Binder mutations against a Bro-N domain-containing protein

The target was the Bro-N domain-containing protein of Lysinibacillus odysseyi 34hs-1 = NBRC 100172, or possibly one domain of it.

Target sequence: MRHIFELKSIVHNLIILELTLKTLEYDKARLTGLKMAPVMEEWYEVKSKEVFSDIVKVKKDLSKDGCKIASSSNDGMFTEYAILVRGETHHYRYSNIALRNWCMEEMKRLLGMPYRTPEDMR

Starting minibinder sequence: MSQRERDEREARRLLRRYLRERGLAAVVSEAEQEEIVDDLVDAMVTGMMQDALPKTPEGVREALAARRRR

This is the structural model for those sequences.
């Protein structure tokens, strides 16, 4: 049974994966006019499936400790996540700048580009 | 200018606005304000899950005291 400080990096990964999936879906819908849109659409579909599969695995892992993201709220500068762990609520606050930067690193990973991990960015 | 440098500049602007709008800029010198901003910029850009912005004059003074202890 893991405590909240042991789950922090896994929750971070889930937050970024979910935002990345939303970004992939948003950008896929905006490929109109690109000569290579059919290839790009295929890439987005493949990567969305991979990210979704990873989300499912991470949620399953977190559920072993009764851990889930219950809600979030965004005030334009910060997004605060309410994390439930066995009925206790914990709050993690991110700047929206940081969320964008983490999603960019995850997109780099999906593109096969050099990317940084949380340890690299701390 | 790199993306990191652009992000830091935006983060500093937002942090200064935050301190001003909450009346916290008025309880410190300009130099002390910049020290607080410097300490928080990396967290603003890297997205640390625990981002402890000072909300009160006491919080601002504690942040400066903690910096002095380093």
């Amino acid at each position: 049974m893991r405590h909240i400080f042991e789950l922090k990096s896994i929750v971070h990964n889930l937050i970024i994966l979910e935002l990345t999936l939303k970004t992939l879906e948003y950008d896929k819908a905006r490929l109109t006019g690109l000569k290579m849109a059919p290839v790009m659409e295929e890439w987005y579909e493949v990567k969305s499936k991979e990210v979704f599969s990873d989300i499912v695995k991470v949620k399953k892992d977190l559920s072993k400790d009764g851990c889930k993201i219950a809600s979030s709220s965004n005030d334009g500068m910060f997004t605060e996540y309410a994390i439930l762990v066995r009925g206790e609520t914990h709050h993690y606050r991110y700047s929206n700048i940081a969320l964008r930067n983490w999603c960019m690193e995850e997109m780099k990973r999906l593109l096969g580009m050099p990317y940084r991990t949380p340890e690299d960015m701390r | 200018m790199s993306q990191r440098e652009r992000d830091e500049r935006e983060a500093r602007r937002l942090l200064r606005r935050y301190l001003r709008e909450r009346g916290l800029a008025a309880v410190v010198s300009e130099a002390e304000q910049e020290e607080i901003v410097d300490d928080l910029v990396d967290a603003m850009v890297t997205g640390m899950m625990q981002d402890a912005l000072p909300k009160t004059p006491e919080g601002v003074r504690e942040a400066l005291a903690a910096r002095r202890r380093r």

All structures and binding effects described here were predicted by computation, and none was measured in an experiment.

The first design carried three loop mutations: T to A at position 46, M to F at position 49 and L to N at position 53. It was a poorer predicted binder than the starting sequence, which remained the incumbent. Neither could be placed reliably on the target, so no contacts explained the difference.

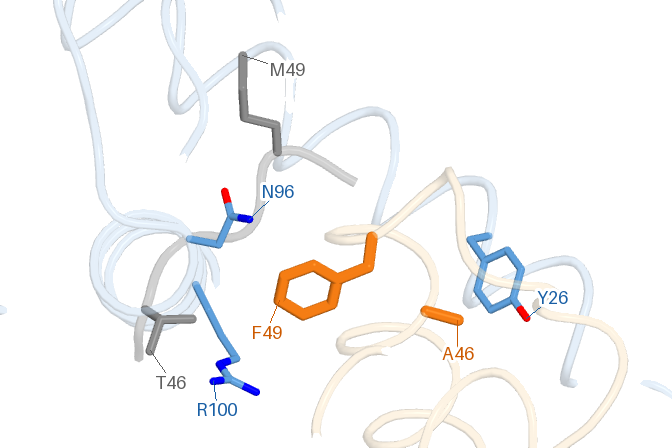
M to F at position 49 and T to A at position 46 near target Y26, N96 and R100, with the old binder laid onto the new pose, old side chains gray, new ones orange and target residues blue. In every panel, a dashed line is a polar contact in that particular model; some don't hold up in repeat predictions, and the text doesn't count them.

Mutating Y to A at position 18, in the first helix, left predicted affinity about the same. The binding mode stayed uncertain with or without the aromatic ring, so the result said little about its value. The incumbent kept Y18.

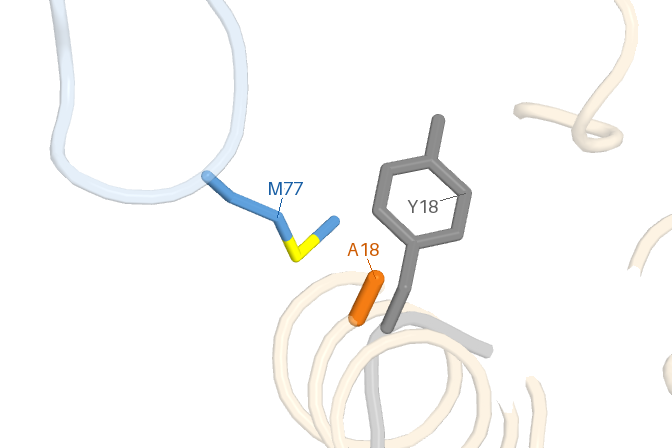
Y to A at position 18, with target M77.

The next design combined M to H at position 44, in the second helix, with R to E at position 61, in the third, and was expected to be a weaker binder. It swapped a flexible hydrophobic side chain for a polar ring and reversed a charge, but without a dependable model of the complex the loss could not be traced to either.

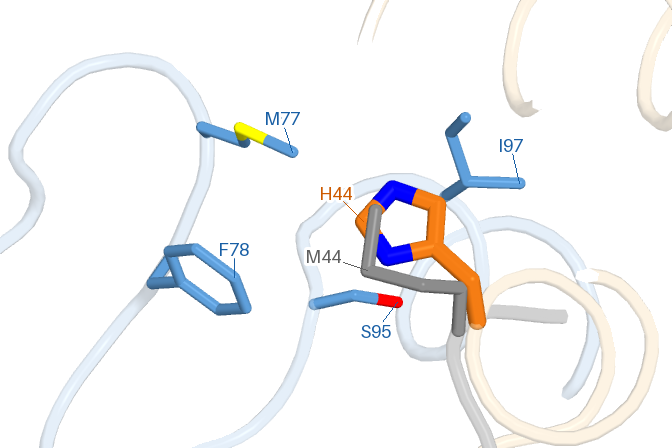
M to H at position 44, with target M77, F78, S95 and I97.

With T to F at position 46, in the loop after the second helix, the modelled interface improved. The binder now took up a definite position, with F46 lying against target N101, W102, R116 and M121 and its backbone hydrogen-bonded to W102. A phenyl ring can cover tryptophan and methionine surfaces far better than a small polar threonine, and probably gave the loop an anchor. This design became the incumbent.

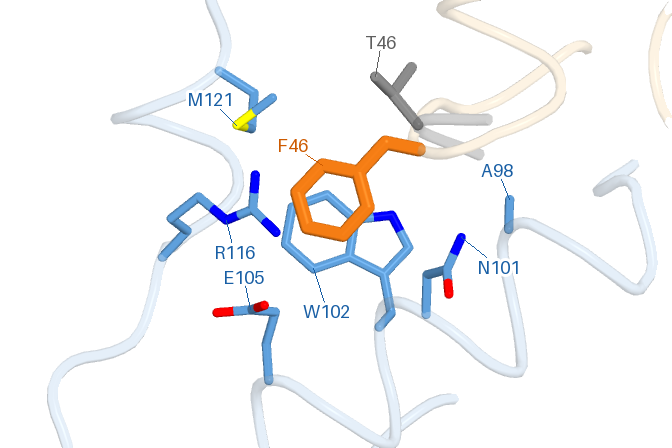
T to F at position 46, with target A98, N101, W102, E105, R116 and M121.

Changing A to E at position 25, in the loop after the first helix, made no appreciable difference to predicted affinity. Neither residue touched the target consistently, which probably explained why the added charge was tolerated. Binder M48 picked up a contact with target H12, to no evident benefit, and the mutation was not kept.

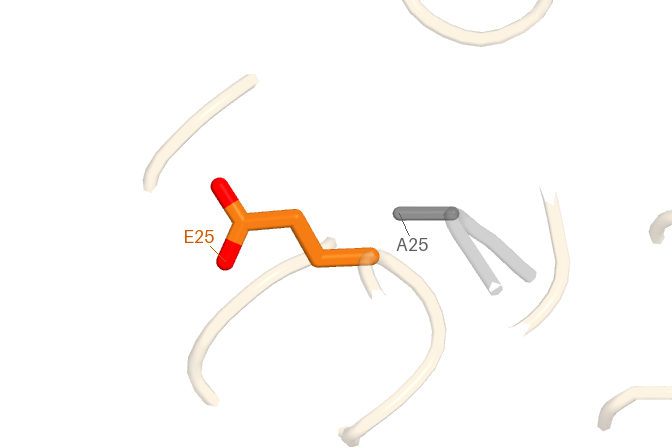
A to E at position 25, with no target residue near enough to draw.

A design with M to R at position 44 and G to A at loop position 47 was a much poorer predicted binder, and its placement on the target became uncertain. In the incumbent, M44 rested on target F78 and S95 while its backbone hydrogen-bonded to S95 and to the backbone of A98. Binder G47 only grazed target Y94, A98 and W102. Arginine may have brought charge into a site suited to a nonpolar chain, or alanine may have crowded or strained the loop; the two effects were not separated.

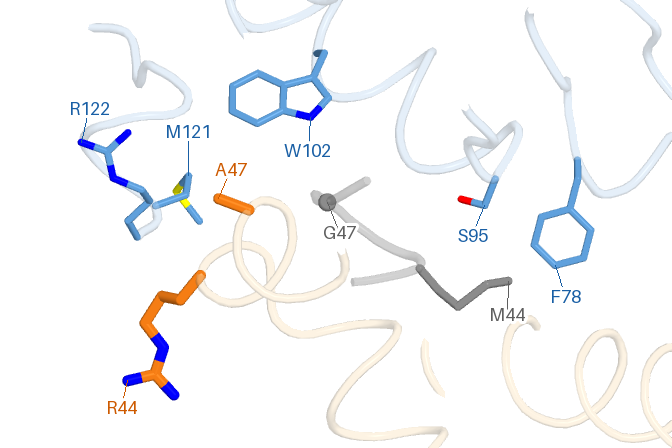
M to R at position 44 and G to A at position 47, laid onto the earlier design's pose, with target F78, S95, W102, M121 and R122.

Three mutations then came together: A to N at position 43 in the second helix, and M to V at position 48 and A to R at position 52 in the following loop. Predicted affinity was higher, and all three were carried forward. Whereas M48 had lain against target K8, Y92 and Y94, V48 met H12, W102 and P118. Binder M49 gained contacts with target K8 and V11 and gave up a backbone hydrogen bond to R93. Binder N43 brushed target S95 as well as the A98 that alanine had reached, and position 52 made no lasting contact before or after. A better seating of the loop was a plausible cause, though no single mutation could be credited.

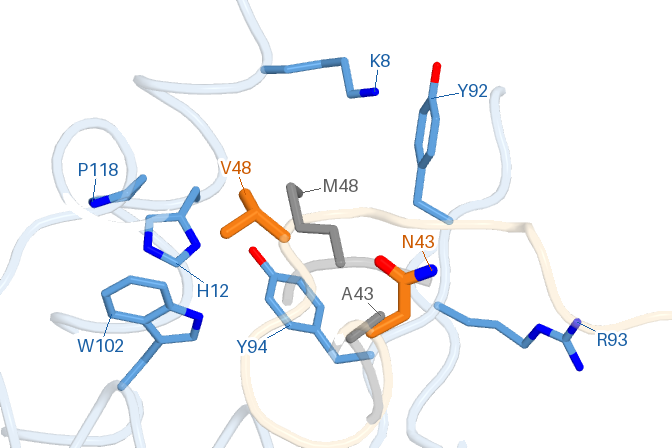
M to V at position 48 and A to N at position 43, with target K8, H12, Y92, Y94, W102 and P118.

The modelled interface deteriorated sharply when three further mutations were made.

Correction aside, the design with E to I at position 10 in the first helix, M to H at position 44 and M to P at position 49 lost its defined binding mode.

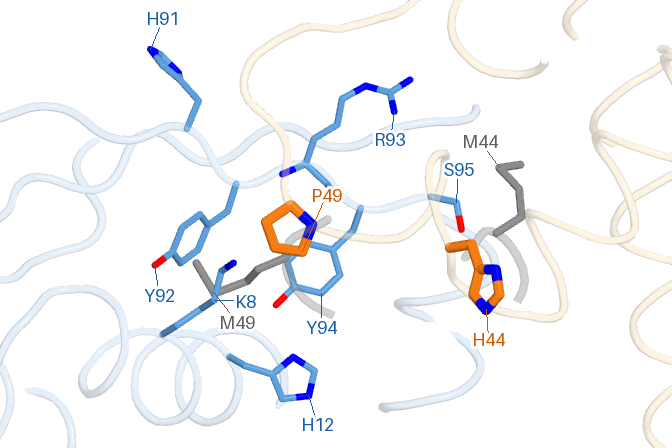
M to P at position 49 and M to H at position 44, with target K8, H12, Y92, Y94 and S95.

A single mutation in the first helix, A to I at position 11, made predicted affinity much lower. A11 had only just reached target I97, and with isoleucine there the complex could no longer be modelled with confidence. The position probably had room for little more than a methyl group, so a branched side chain may have pushed against the target or disturbed the binder's own helices.

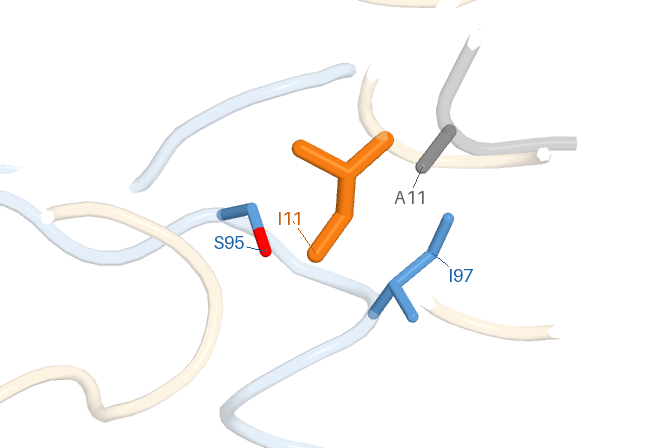
A to I at position 11, with target S95 and I97.

The design with V to T at position 45 in the second helix, plus M to V at position 49 and D to E at position 51 in the loop, was expected to be a far weaker binder. In the incumbent, the V45 backbone hydrogen-bonded to target N101, M49 spanned target K8, V11, H12, Y92 and Y94, and D51 formed a salt bridge with target R93. The variant found no settled position. Valine may have been too short for the methionine's site, although the added polarity at 45 or the longer acid at 51 could also have been responsible.

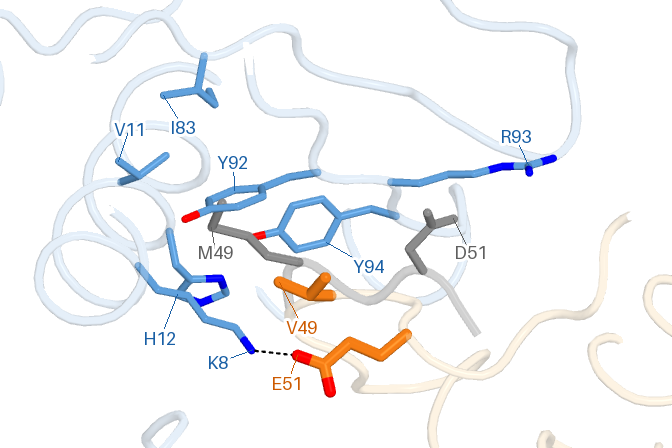
M to V at position 49 and D to E at position 51, with target K8, V11, H12, Y92, R93 and Y94.

Pairing E to V at position 10 with L to E at position 53 left the modelled interface about as good as before, and the incumbent stood. V10 still touched target I97 but lacked the salt bridge that E10 had made with R100. E53 preserved leucine's contact with target F78 and added a salt bridge to R93, while binder L14 lost touch with target I97. The gains and losses may have cancelled.

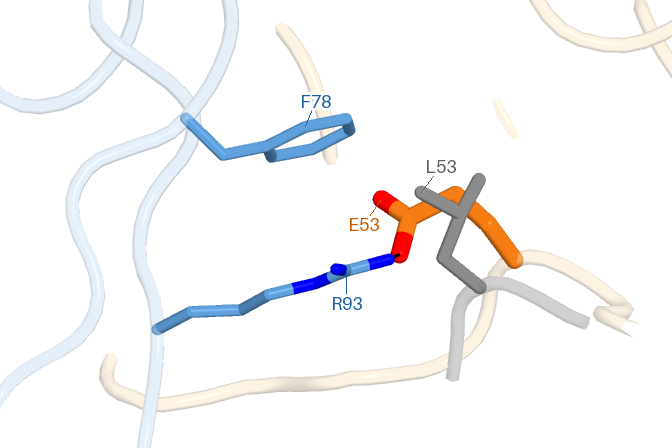
L to E at position 53, with target F78 and R93.

Next, L to I at position 14 in the first helix and M to F at position 49 gave a better predicted binder, which became the incumbent. I14 retained leucine's contacts with target M77 and I97 and also reached F78. Along the same helix, R17 now met target M77 and Y18 met F78. F49 held on to target K8, V11, Y92 and Y94, though not H12, placing a ring beside the two tyrosines. One like-charge pairing, binder R4 with target R116, gave way to another, binder R22 with target R93. Closer helix packing, the aromatic contact or both may have helped. F49 had also appeared in the first design, so any benefit from it could evidently be outweighed or depend on its neighbours.

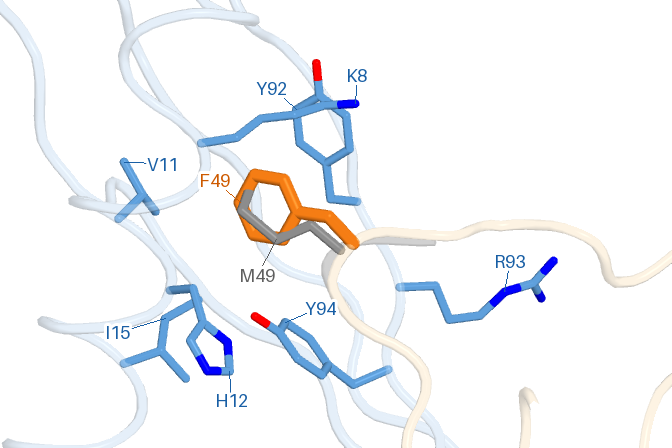
M to F at position 49, with target K8, V11, H12, I15, Y92, R93 and Y94.

After D to F at position 7, in the first helix, predicted affinity was far lower. D7 had touched target I97, formed a salt bridge with R100 and hydrogen-bonded to N101, whereas the variant had no reliable binding mode. Phenylalanine can make neither polar interaction, and its bulk probably suited the site badly as well.

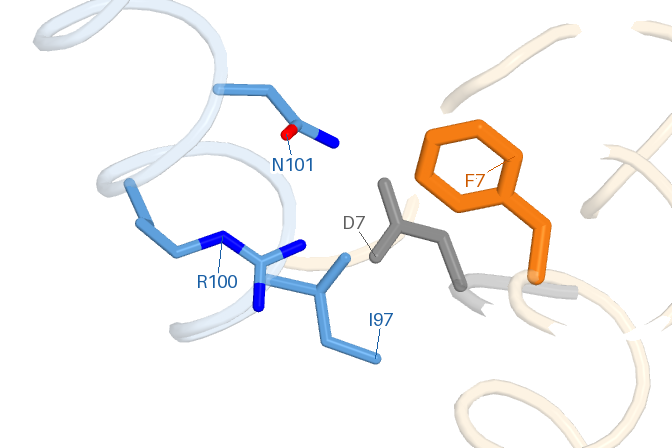
D to F at position 7, laid onto the earlier design's pose, with target I97, R100 and N101.

Another design joined R to L at position 17, in the first helix, with M to Y at position 44 and V to W at position 45, in the second. It was a much poorer predicted binder and could not be positioned with any certainty. R17 had lain against target M77, and the backbone of M44 and V45 had hydrogen-bonded to target S95, A98 and N101. Two large rings may have prevented that close approach, though their effect was not isolated from the mutation at 17.

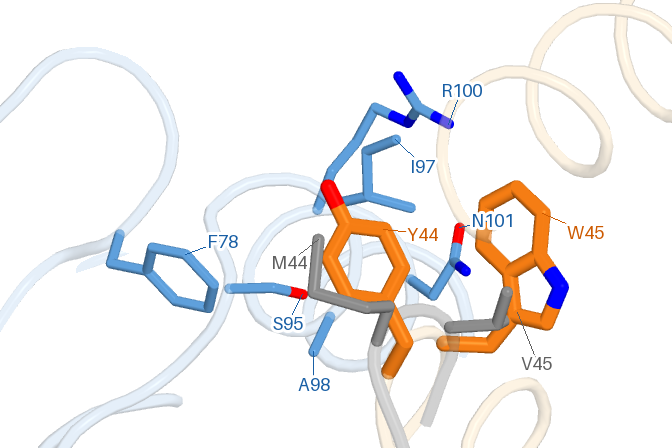
M to Y at position 44 and V to W at position 45, with target F78, S95, I97, A98, R100 and N101.

With D to S at position 7 and L to Y at position 53, the modelled interface deteriorated. S7 kept the hydrogen bond to target N101 but lost the R100 salt bridge and the I97 contact, and Y53 made no steady contact where leucine had met target F78. The binder shifted, taking I14 off target F78 and V48 off H12, and new contacts of Q3 with target M104 and V48 with target Y94 did not compensate. Together with the phenylalanine result, this suggested that the charge at 7 mattered, although Y53 may have shared the blame.

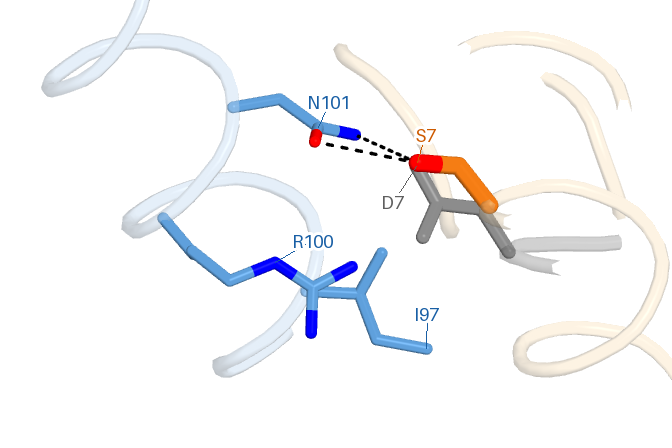
D to S at position 7, with target I97, R100 and N101.

Mutating F to K at position 46 and L to D at position 53 produced a design expected to be a much weaker binder. F46 had contacted target N101, W102, E105, R116 and M121, while K46 kept only the M121 contact and the backbone hydrogen bond to W102. D53 traded packing against target F78 for a salt bridge with R93. As the binder moved, F49 reached target F78, but I14 lost it, and V48 left target H12 and W102. Removal of the ring at 46 was the likelier cause, since an acid at 53 had been tolerated in an earlier pair of mutations.

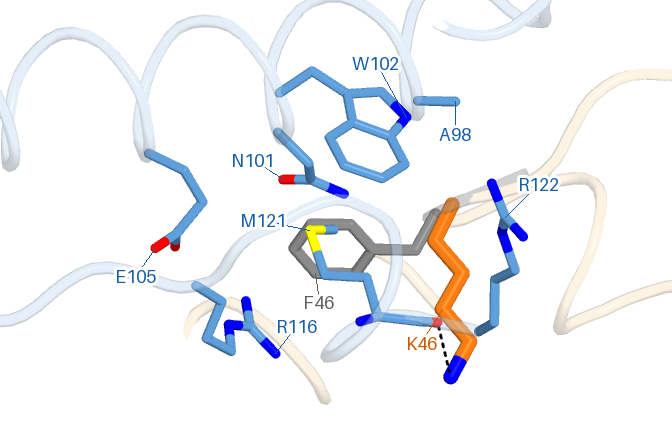
F to K at position 46, with target N101, W102, E105, R116 and M121.

The best design overall was the incumbent that introduced I14 and F49, having inherited N43, F46, V48 and R52. It was a far better predicted binder than the start, although confidence in its modelled interface was only moderate.

Final sequence: MSQRERDEREARRILRRYLRERGLAAVVSEAEQEEIVDDLVDNMVFGVFQDRLPKTPEGVREALAARRRR

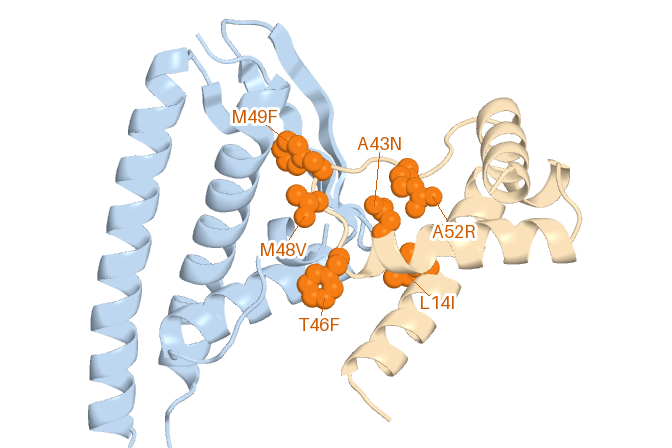
The whole final complex, with the target pale blue, the binder pale orange and side chains that differ from the start as orange spheres.

The predictions favored, most clearly, an aromatic ring at binder position 46 against target W102 and M121; phenylalanine there was the only mutation to bring a gain when tested alone. The rest of the loop did best with V48 against target H12, W102 and P118, F49 against Y92 and Y94, D51 paired with R93, and L53 on F78, though this evidence came from combined mutations. In the second helix, the favored residues were M44 and V45, whose backbone hydrogen-bonded to the target. In the first, they were an acidic D7 facing target R100 and N101, a small A11, and a hydrophobic I14 that, with R17 and Y18, covered the patch formed by target M77, F78 and I97.

The predictions disfavored bulky hydrophobic residues at binder positions 7 and 11. Every design that replaced M44, V45 or G47, put lysine at 46, or put proline or valine at 49 also fared worse, always alongside other mutations. Designs that added a salt bridge from position 53 brought no net gain. Binder R22 and K55 remained close to the like-charged target R93, and whether relieving that would raise predicted affinity was left untested.